# Reading a minibinder interface, replacement by replacement

The target is an HPr-rel-A system PqqD family protein from Noviherbaspirillum.

Target sequence: MQWRIIDENALQLRFWDGEFVVYNALSGDIHVLDERAAHILQALQQAPADVLSLVQRFAIEWQCEPSDDLQQEIEMTVSDMHALALVERA

Starting minibinder: DKEIAKLLKKIFSKAKENKGLDPQVFFKLIKEVLKKNGKPPKVSKGIRYSMPAKEGFANLKKEVAKDPKLKKEFEKLEKEAQ

Modelled complex:
């Protein structure tokens, strides 16, 4: 199952002090994301991706094993972003 | 609601170009407002805080009003967002 960011023109992201502030003009909400969640969102902003490809990418970037724990972290993060209308199924 | 969205978009887009008050002070205040008043999602730790922008902005204005220097700079940004 591939995921993609919603309308990229609707999102404003700003990195600040190890966290990201995200404004979503479509939902009308503001969010604070940690660095890992923001990297996942930015990766989906670059191109649609499925969870397994994100696991492989971020295992390399975060210098960790592509474990079930990493997969669960990414799945939960994407699920929350979907519930907050930041991403959608492609 | 359109006016608030326009102001927030301006603040976010001008953070790199701000010649007056340090834009990082405004983002720090936004983060603090969200920590005090926002709701974290229950599923993951990665999305720490969320709240409606209108409510977050109203709380931000209250915090900014406590410091006359910040208030003056915020009013300048509000005019620029028009």
């Amino acid at each position: 199952m591939q995921w993609r960011i919603i309308d990229e023109n609707a999102l404003q992201l700003r990195f600040w002090d190890g966290e990201f502030v995200v404004y979503n003009a479509l939902s009308g909400d503001i969010h604070v994301l940690d660095e890992r969640a923001a990297h996942i969102l930015q990766a989906l902003q670059q191109a649609p991706a499925d969870v397994l490809s994100l696991v492989q990418r971020f295992a390399i970037e975060w210098q960790c094993e592509p474990s079930d724990d990493l997969q669960q972290e990414i799945e939960m993060t994407v699920s929350d972003m979907h519930a907050l209308a930041l991403v959608e199924r492609a | 609601d359109k006016e608030i969205a326009k102001l927030l978009k301006k603040i976010f887009s001008k953070a790199k170009e701000n010649k007056g008050l340090d834009p990082q002070v405004f983002f720090k205040l936004i983060k603090e407002v969200l920590k005090k008043n926002g709701k974290p999602p229950k599923v993951s730790k990665g999305i720490r805080y969320s709240m409606p922008a209108k409510e977050g902005f109203a709380n931000l204005k209250k915090e900014v009003a406590k410091d006359p220097k910040l208030k003056k700079e915020f009013e300048k940004l509000e005019k620029e967002a028009q």

All structures and binding outcomes here come from computation, not from measurement.

## Step 1: S50T, G56V and F57L

Together, S50T, G56V and F57L are predicted to improve binding greatly. On the binder's strand, Thr50 keeps serine's hydrogen bond to target His31 and also reaches target Asp29. In helix 3, Val56 meets target Ile30, with which glycine had no steady contact, while position 57 stays off the interface. Added nonpolar contact plausibly helps, though no single replacement can be credited. This design becomes the parent sequence.

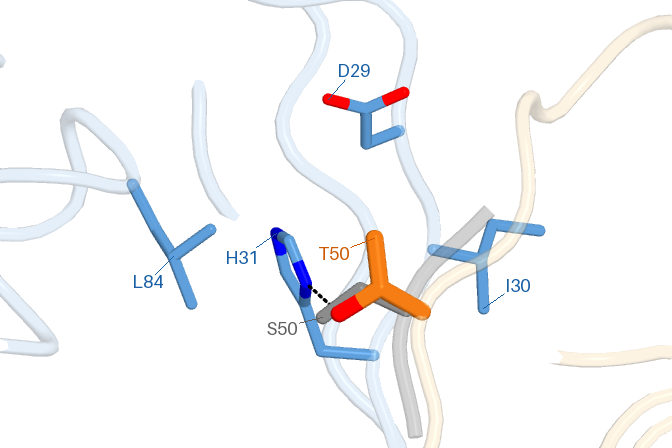
S50T beside target Asp29, Ile30, His31 and Leu84, with the old side chain gray, the new one orange and target residues blue. The close-ups each come from a single predicted structure, whose polar contacts are dashed; a bond that most other predictions lack is treated as absent in the text.

## Step 2: A15T and V56F

Computed binding goes down with A15T and V56F. Position 15, in helix 1, makes no steady target contact before or after. Phe56 lies against target Ile30 as valine did, so the ring adds bulk without finding another partner. Binder Lys31 also loses its hydrogen bond to the backbone of target Trp16. Both replacements are dropped.

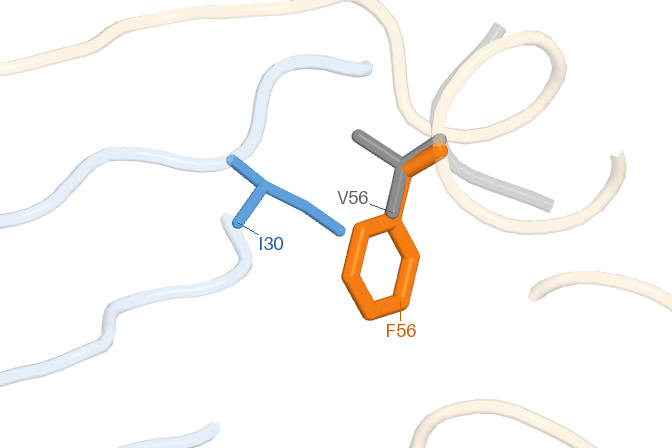
V56F next to target Ile30.

## Step 3: L8E, I47V and A53I

L8E, I47V and A53I are predicted to destabilize the complex. In helix 1, Glu8 hydrogen-bonds to target Tyr23 but gives up leucine's contact with target Ile30. Loop residue Val47 retains target Leu33 and Leu84 and adds His31, while Ile53, in helix 3, keeps alanine's contacts. A charge beside a nonpolar patch may be costly, as may the lost hydrogen bond between binder Ser44 and target Asp80. The parent sequence stands.

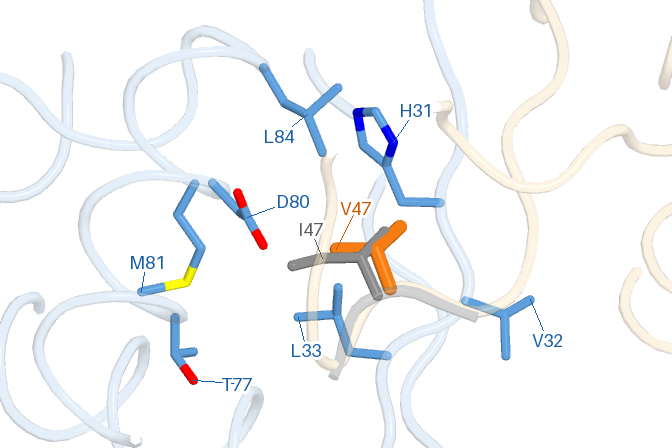
I47V among target His31, Val32, Leu33, Thr77, Asp80, Met81 and Leu84.

## Step 4: F27Q, L34D and R48K

The modelled interaction gets weaker with F27Q, L34D and R48K. On the strand, Lys48 preserves arginine's salt bridge to target Glu19. Helix 2 changes more: Gln27 meets target Asp17 where phenylalanine met Arg14, and the binder's new Asp34 abandons target Ile30 and Val32. Aspartate is a poor partner for those aliphatic side chains, making it a likely contributor. None of these replacements is kept.

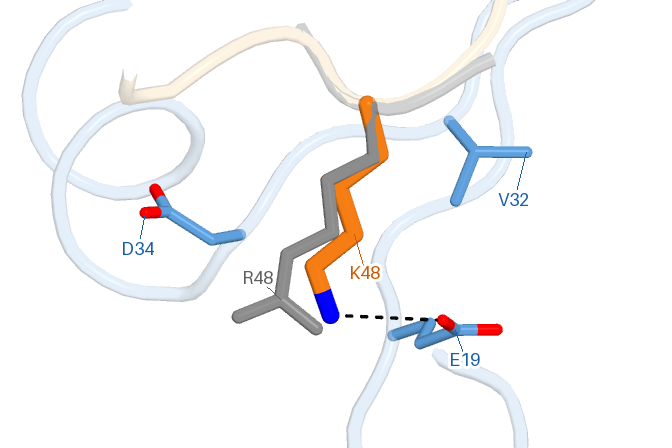
R48K with target Glu19, Val32 and Asp34.

## Step 5: L8T

L8T is predicted to improve binding. Threonine stays against target Tyr23 but no longer reaches Ile30 as leucine did. Elsewhere, binder Lys9 gains contact with target Tyr23, binder Gln24 with target Trp16, and binder Leu34 with target His31. The smaller side chain may let helices 1 and 2 settle more closely onto the target. Thr8 enters the parent sequence.

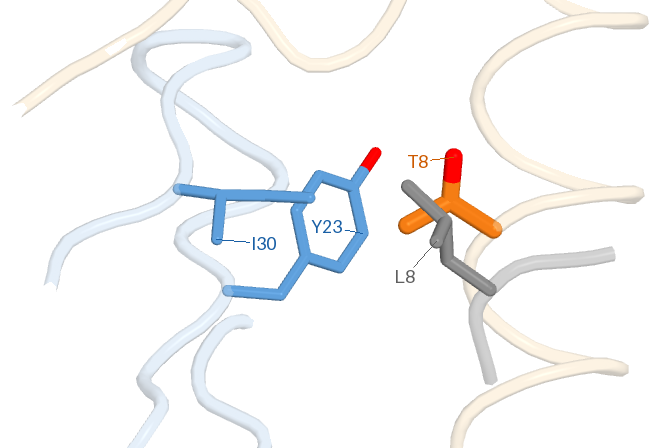
L8T beside target Tyr23 and Ile30.

## Step 6: K16V and M51Y

With K16V and M51Y, computed binding falls sharply. Val16, in helix 1, removes a positive charge near target Arg14, which would ordinarily be welcome. Tyr51 keeps the strand's backbone hydrogen bond to target Ile30 and adds packing there. However, binder Phe12 loses target Arg14 and Val21, and binder Lys9 loses target Tyr23. This suggests that helix 1 shifts, though either replacement could be responsible. Neither is retained.

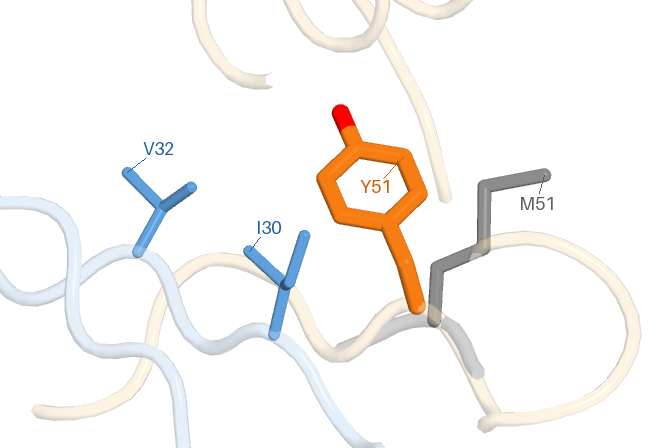
M51Y near target Ile30 and Val32.

## Step 7: L34I

L34I leaves computed binding about where it was. Like leucine, this helix 2 isoleucine covers target Ile30 and Val32, although the contact with target His31 disappears. Either aliphatic shape seems adequate for this nonpolar patch. The parent sequence keeps Leu34.

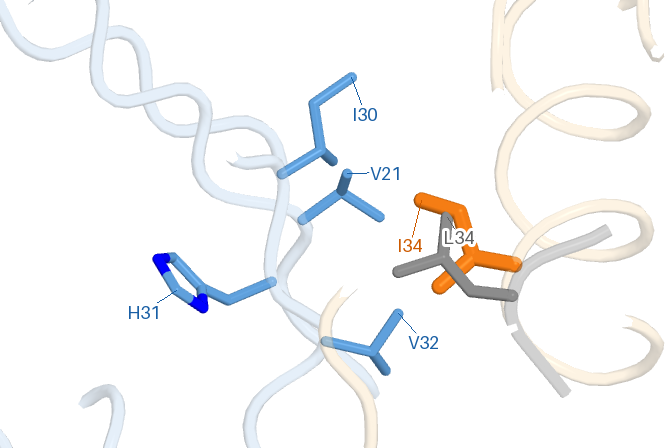
L34I facing target Val21, Ile30, His31 and Val32.

## Step 8: F12W, R48N and M51N

F12W, R48N and M51N are expected to hurt severely. No reliable bound arrangement emerges, so only the old contacts can guide us. Binder Phe12, in helix 1, rested against target Gln12, Arg14, Val21, Val22 and Tyr23, where tryptophan may be too large. Asparagine at 48 cannot reproduce the salt bridge to target Glu19, and at both 48 and 51 it may suit the strand poorly. All are discarded.

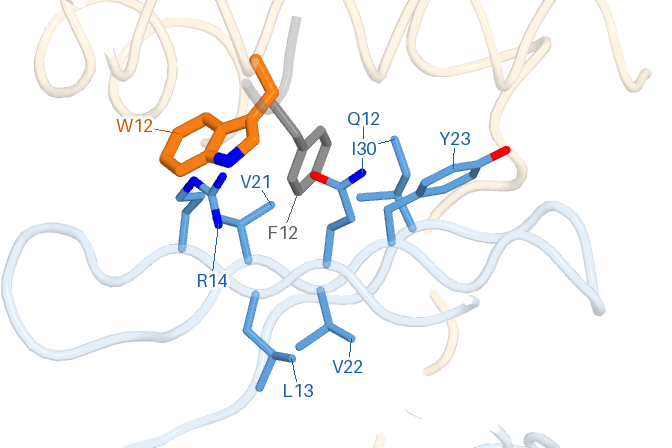
F12W, with the variant laid onto the earlier design's pose, among target Gln12, Leu13, Arg14, Val21, Val22, Tyr23 and Ile30.

## Step 9: F27I and K35R

F27I and K35R, both in helix 2, are predicted to stabilize the complex. Ile27 touches target Arg14 and Val21 just as phenylalanine did, while Arg35 gives up lysine's salt bridge to target Glu19. These contacts alone do not explain the gain. A small repositioning may contribute, since binder Gln24 now hydrogen-bonds to the backbone of target Phe15 and binder Ser44 meets target Met76. Both replacements join the parent sequence.

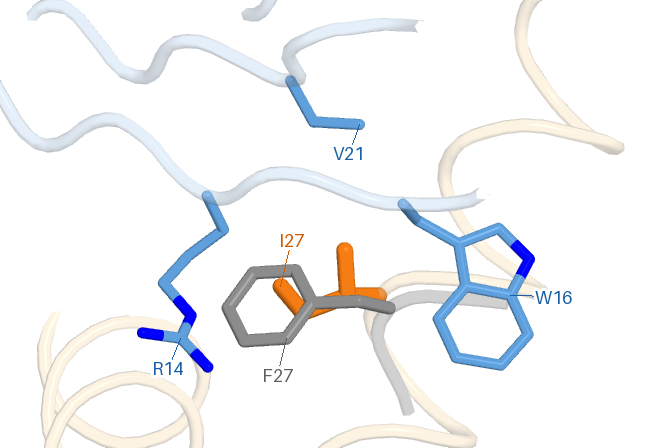
F27I beside target Arg14, Trp16 and Val21.

## Step 10: K9S and K45G

The modelled interaction is essentially unchanged by K9S and K45G. In helix 1, Lys9 lay against target Tyr23, whereas serine only brushes Tyr23 and Gln12. Loop position 45 is marginal both ways, grazing target Asp34 as lysine and Met76, Thr77 and Asp80 as glycine. Neither lysine appears essential, but the parent sequence retains both.

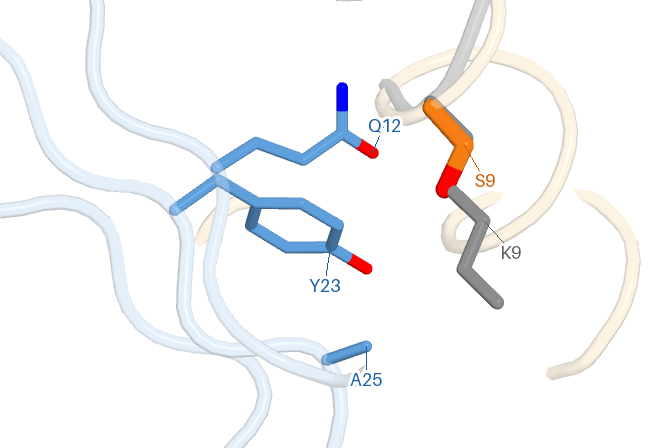
K9S near target Gln12, Tyr23 and Ala25.

## Step 11: G46K

G46K is predicted to impair binding. The loop's glycine made a backbone hydrogen bond with target Asp34; lysine loses it and leans against target Glu73 and Thr77. Nearby, binder Val43 leaves target Asp80, and binder Ser44 loses target Met76 and its backbone hydrogen bond to Asp80. Glycine probably permits a loop shape that lysine cannot easily adopt, and it stays.

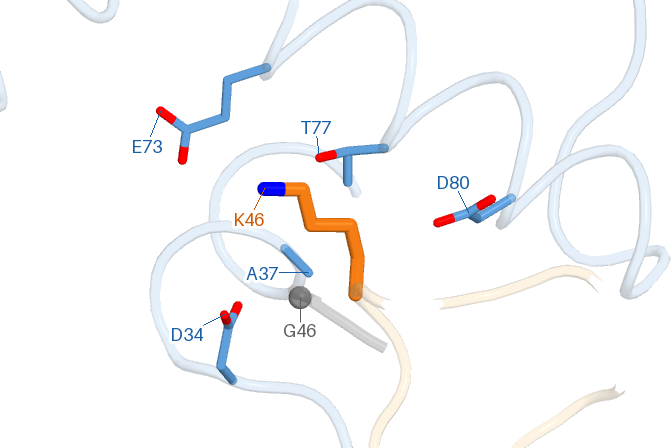
G46K with target Asp34, Ala37, Glu73, Thr77 and Asp80.

## Step 12: F12H and V43Q

The modelled interaction gets much weaker with F12H and V43Q. Of phenylalanine's broad footprint, which included target Val21, Tyr23 and Ile30, binder His12 retains only Arg14. Loop residue Gln43 loses valine's contacts with target Met76 and Asp80. Each replacement puts a more polar group where a nonpolar one fitted, so both may contribute. The parent sequence is unchanged.

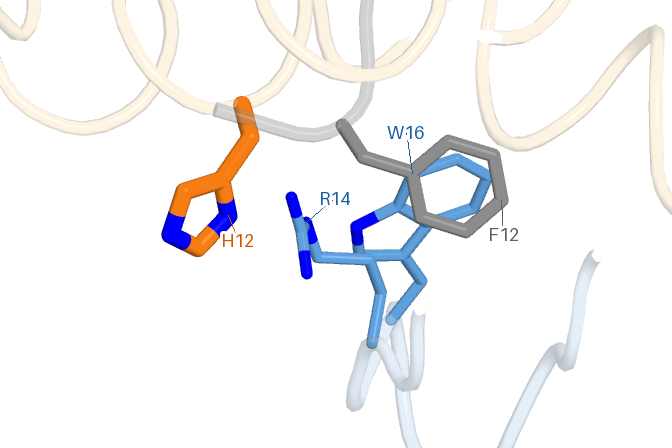
F12H, with the old binder laid onto the new pose, near target Arg14 and Trp16.

## Step 13: F12Y

F12Y alone is predicted to destabilize the complex markedly. Tyrosine keeps much of the old footprint and hydrogen-bonds to the backbone of target Val21, but loses target Val22 and Ile30. Farther off, binder Val43 and Ser44 lose contact with target Asp80 and Met76, respectively. The site seems closely matched to phenylalanine: an extra hydroxyl may disturb the fit more than its hydrogen bond repays. Phe12 remains.

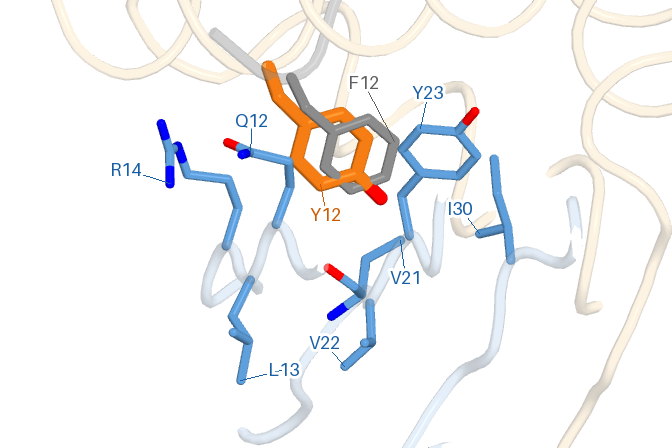
F12Y among target Gln12, Leu13, Arg14, Val21, Val22, Tyr23 and Ile30.

## Step 14: S13E, N18P and K31A

S13E, N18P and K31A have little effect on computed binding. Position 13, in helix 1, only skims the target, and loop position 18 has no steady contact. In helix 2, Ala31 surrenders lysine's salt bridge to target Glu19 and its hydrogen bonds to the target backbone at Trp16 and Asp17. Such polar bonds compete with water and may add little, unless the other replacements compensate. The variant is set aside.

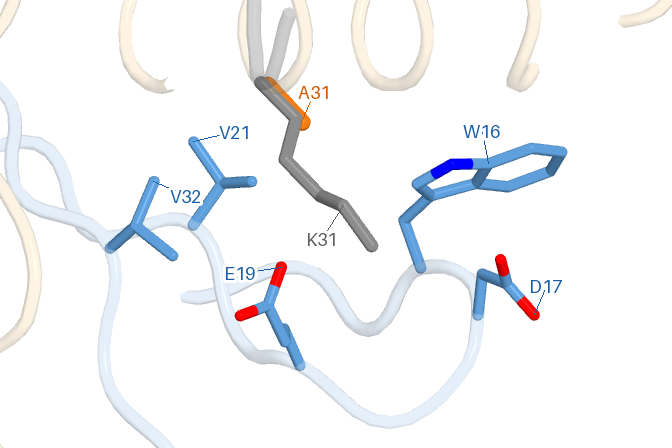
K31A beside target Trp16, Asp17, Glu19, Val21 and Val32.

## Step 15: A15G, Q24M and I27L

Taken together, A15G, Q24M and I27L are expected neither to help nor to hurt. Gly15 loses alanine's contact with target Arg14. Met24 stays against target Trp16 but lacks glutamine's hydrogen bond to the target's Phe15 backbone. Leu27 keeps target Arg14 and exchanges Val21 for Trp16. This edge of the interface appears tolerant, and the parent sequence carries on.

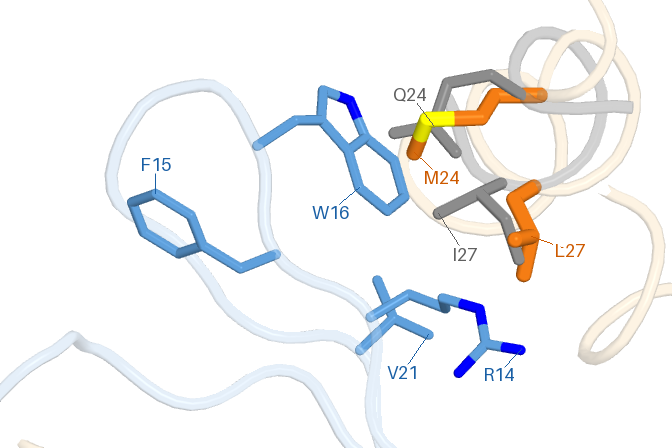
I27L and Q24M with target Arg14, Phe15, Trp16 and Val21.

## Step 16: V43Y and S44V

Computed binding drops with the loop replacements V43Y and S44V. Tyr43 merely grazes target Asp80, whereas valine lay against both Met76 and Asp80. Val44 touches Asp80 but loses Met76 and serine's side-chain and backbone hydrogen bonds. A compact residue followed by a hydroxyl probably suits this acidic spot on the target's helix better. Neither replacement is adopted.

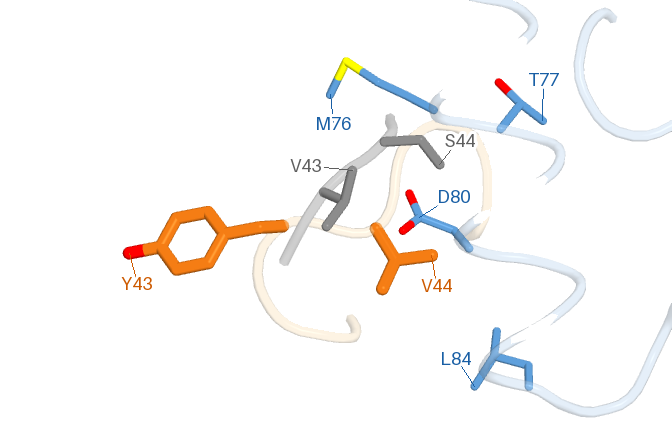
S44V and V43Y near target Met76, Thr77, Asp80 and Leu84.

## Step 17: A5T

A5T makes no appreciable difference to predicted binding. Alanine, near the start of helix 1, is only in glancing contact with target Tyr23. Threonine brushes Tyr23 and target Ala25, apparently too lightly to matter. The parent sequence keeps alanine.

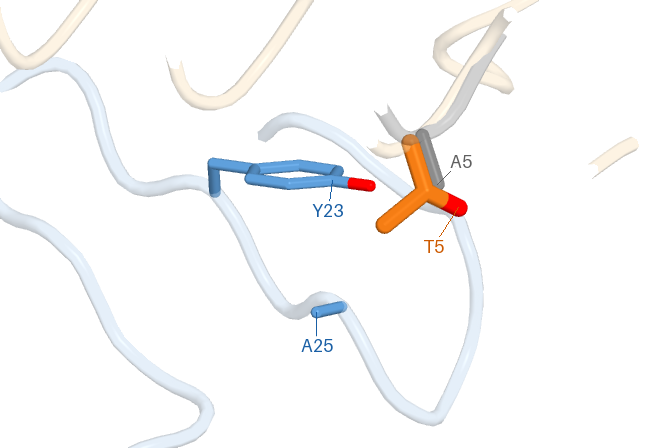
A5T beside target Tyr23 and Ala25.

## Step 18: A5E

With A5E, the modelled interaction holds roughly steady. Glutamate trades alanine's light touch on target Tyr23 for contact with target Ala25. At this rim position its charge can presumably remain in water. The replacement is not carried forward.

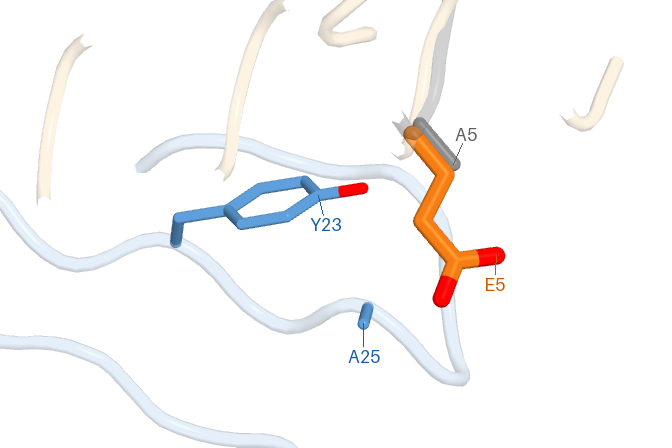
A5E beside target Tyr23 and Ala25.

## Step 19: Y49L and V56L

Y49L and V56L are predicted to impair binding severely. Leu49 keeps the strand's backbone hydrogen bond and packing with target Val32, and Leu56 still meets target Ile30. Elsewhere, binder Gln24 and Lys31 lose hydrogen bonds to the target backbone, but earlier steps tolerated such losses. The contacts therefore do not explain so large a drop; altered packing within the binder is one possibility. Both replacements are dropped.

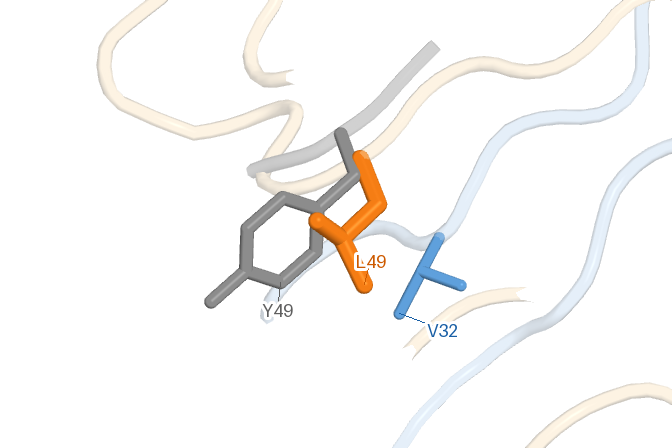
Y49L next to target Val32.

## What this target wants from a binder

The best design is the parent sequence established in step 9. It carries L8T, F27I, K35R, S50T, G56V and F57L, and is predicted to bind far better than the starting design.

Final sequence: DKEIAKLTKKIFSKAKENKGLDPQVFIKLIKEVLRKNGKPPKVSKGIRYTMPAKEVLANLKKEVAKDPKLKKEFEKLEKEAQ

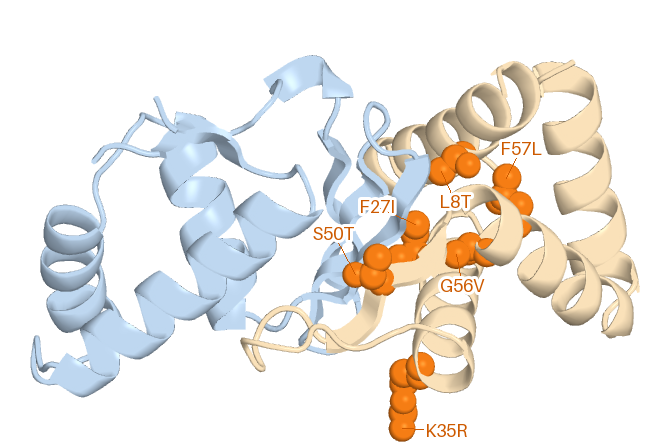
The whole final complex, with the target pale blue, the binder pale orange and side chains that differ from the start as orange spheres.

The predictions favor phenylalanine at binder position 12, against the target's strand surface around Arg14, Val21, Tyr23 and Ile30. Every variant that changes it fares much worse, even tyrosine alone. Nearby, threonine is preferred to leucine at position 8.

They also favor a binder strand, residues 48 to 51, paired by backbone hydrogen bonds with target Ile30 and Val32. In the best model, Arg48 forms a salt bridge with target Glu19, Tyr49 lies against target Val32 and Thr50 hydrogen-bonds to target His31. Nonpolar side chains cover the surrounding surface: Ile27, leucine or isoleucine at 34, Ala53 and Val56. Variants with larger residues at 53 or 56, or aspartate at 34, fare worse, though always alongside other replacements.

In the binder's loop, the predictions favor compact Val43 near target Met76, a Ser44 hydroxyl for target Asp80, Gly46 for the backbone bond to target Asp34, and Ile47 against target Leu33 and Leu84. Binder positions 5, 9, 13, 18, 24, 31 and 45 appear more forgiving. The main things to avoid are added bulk or polarity at position 12, charge against the nonpolar patch, and replacements that pull the loop away from the target.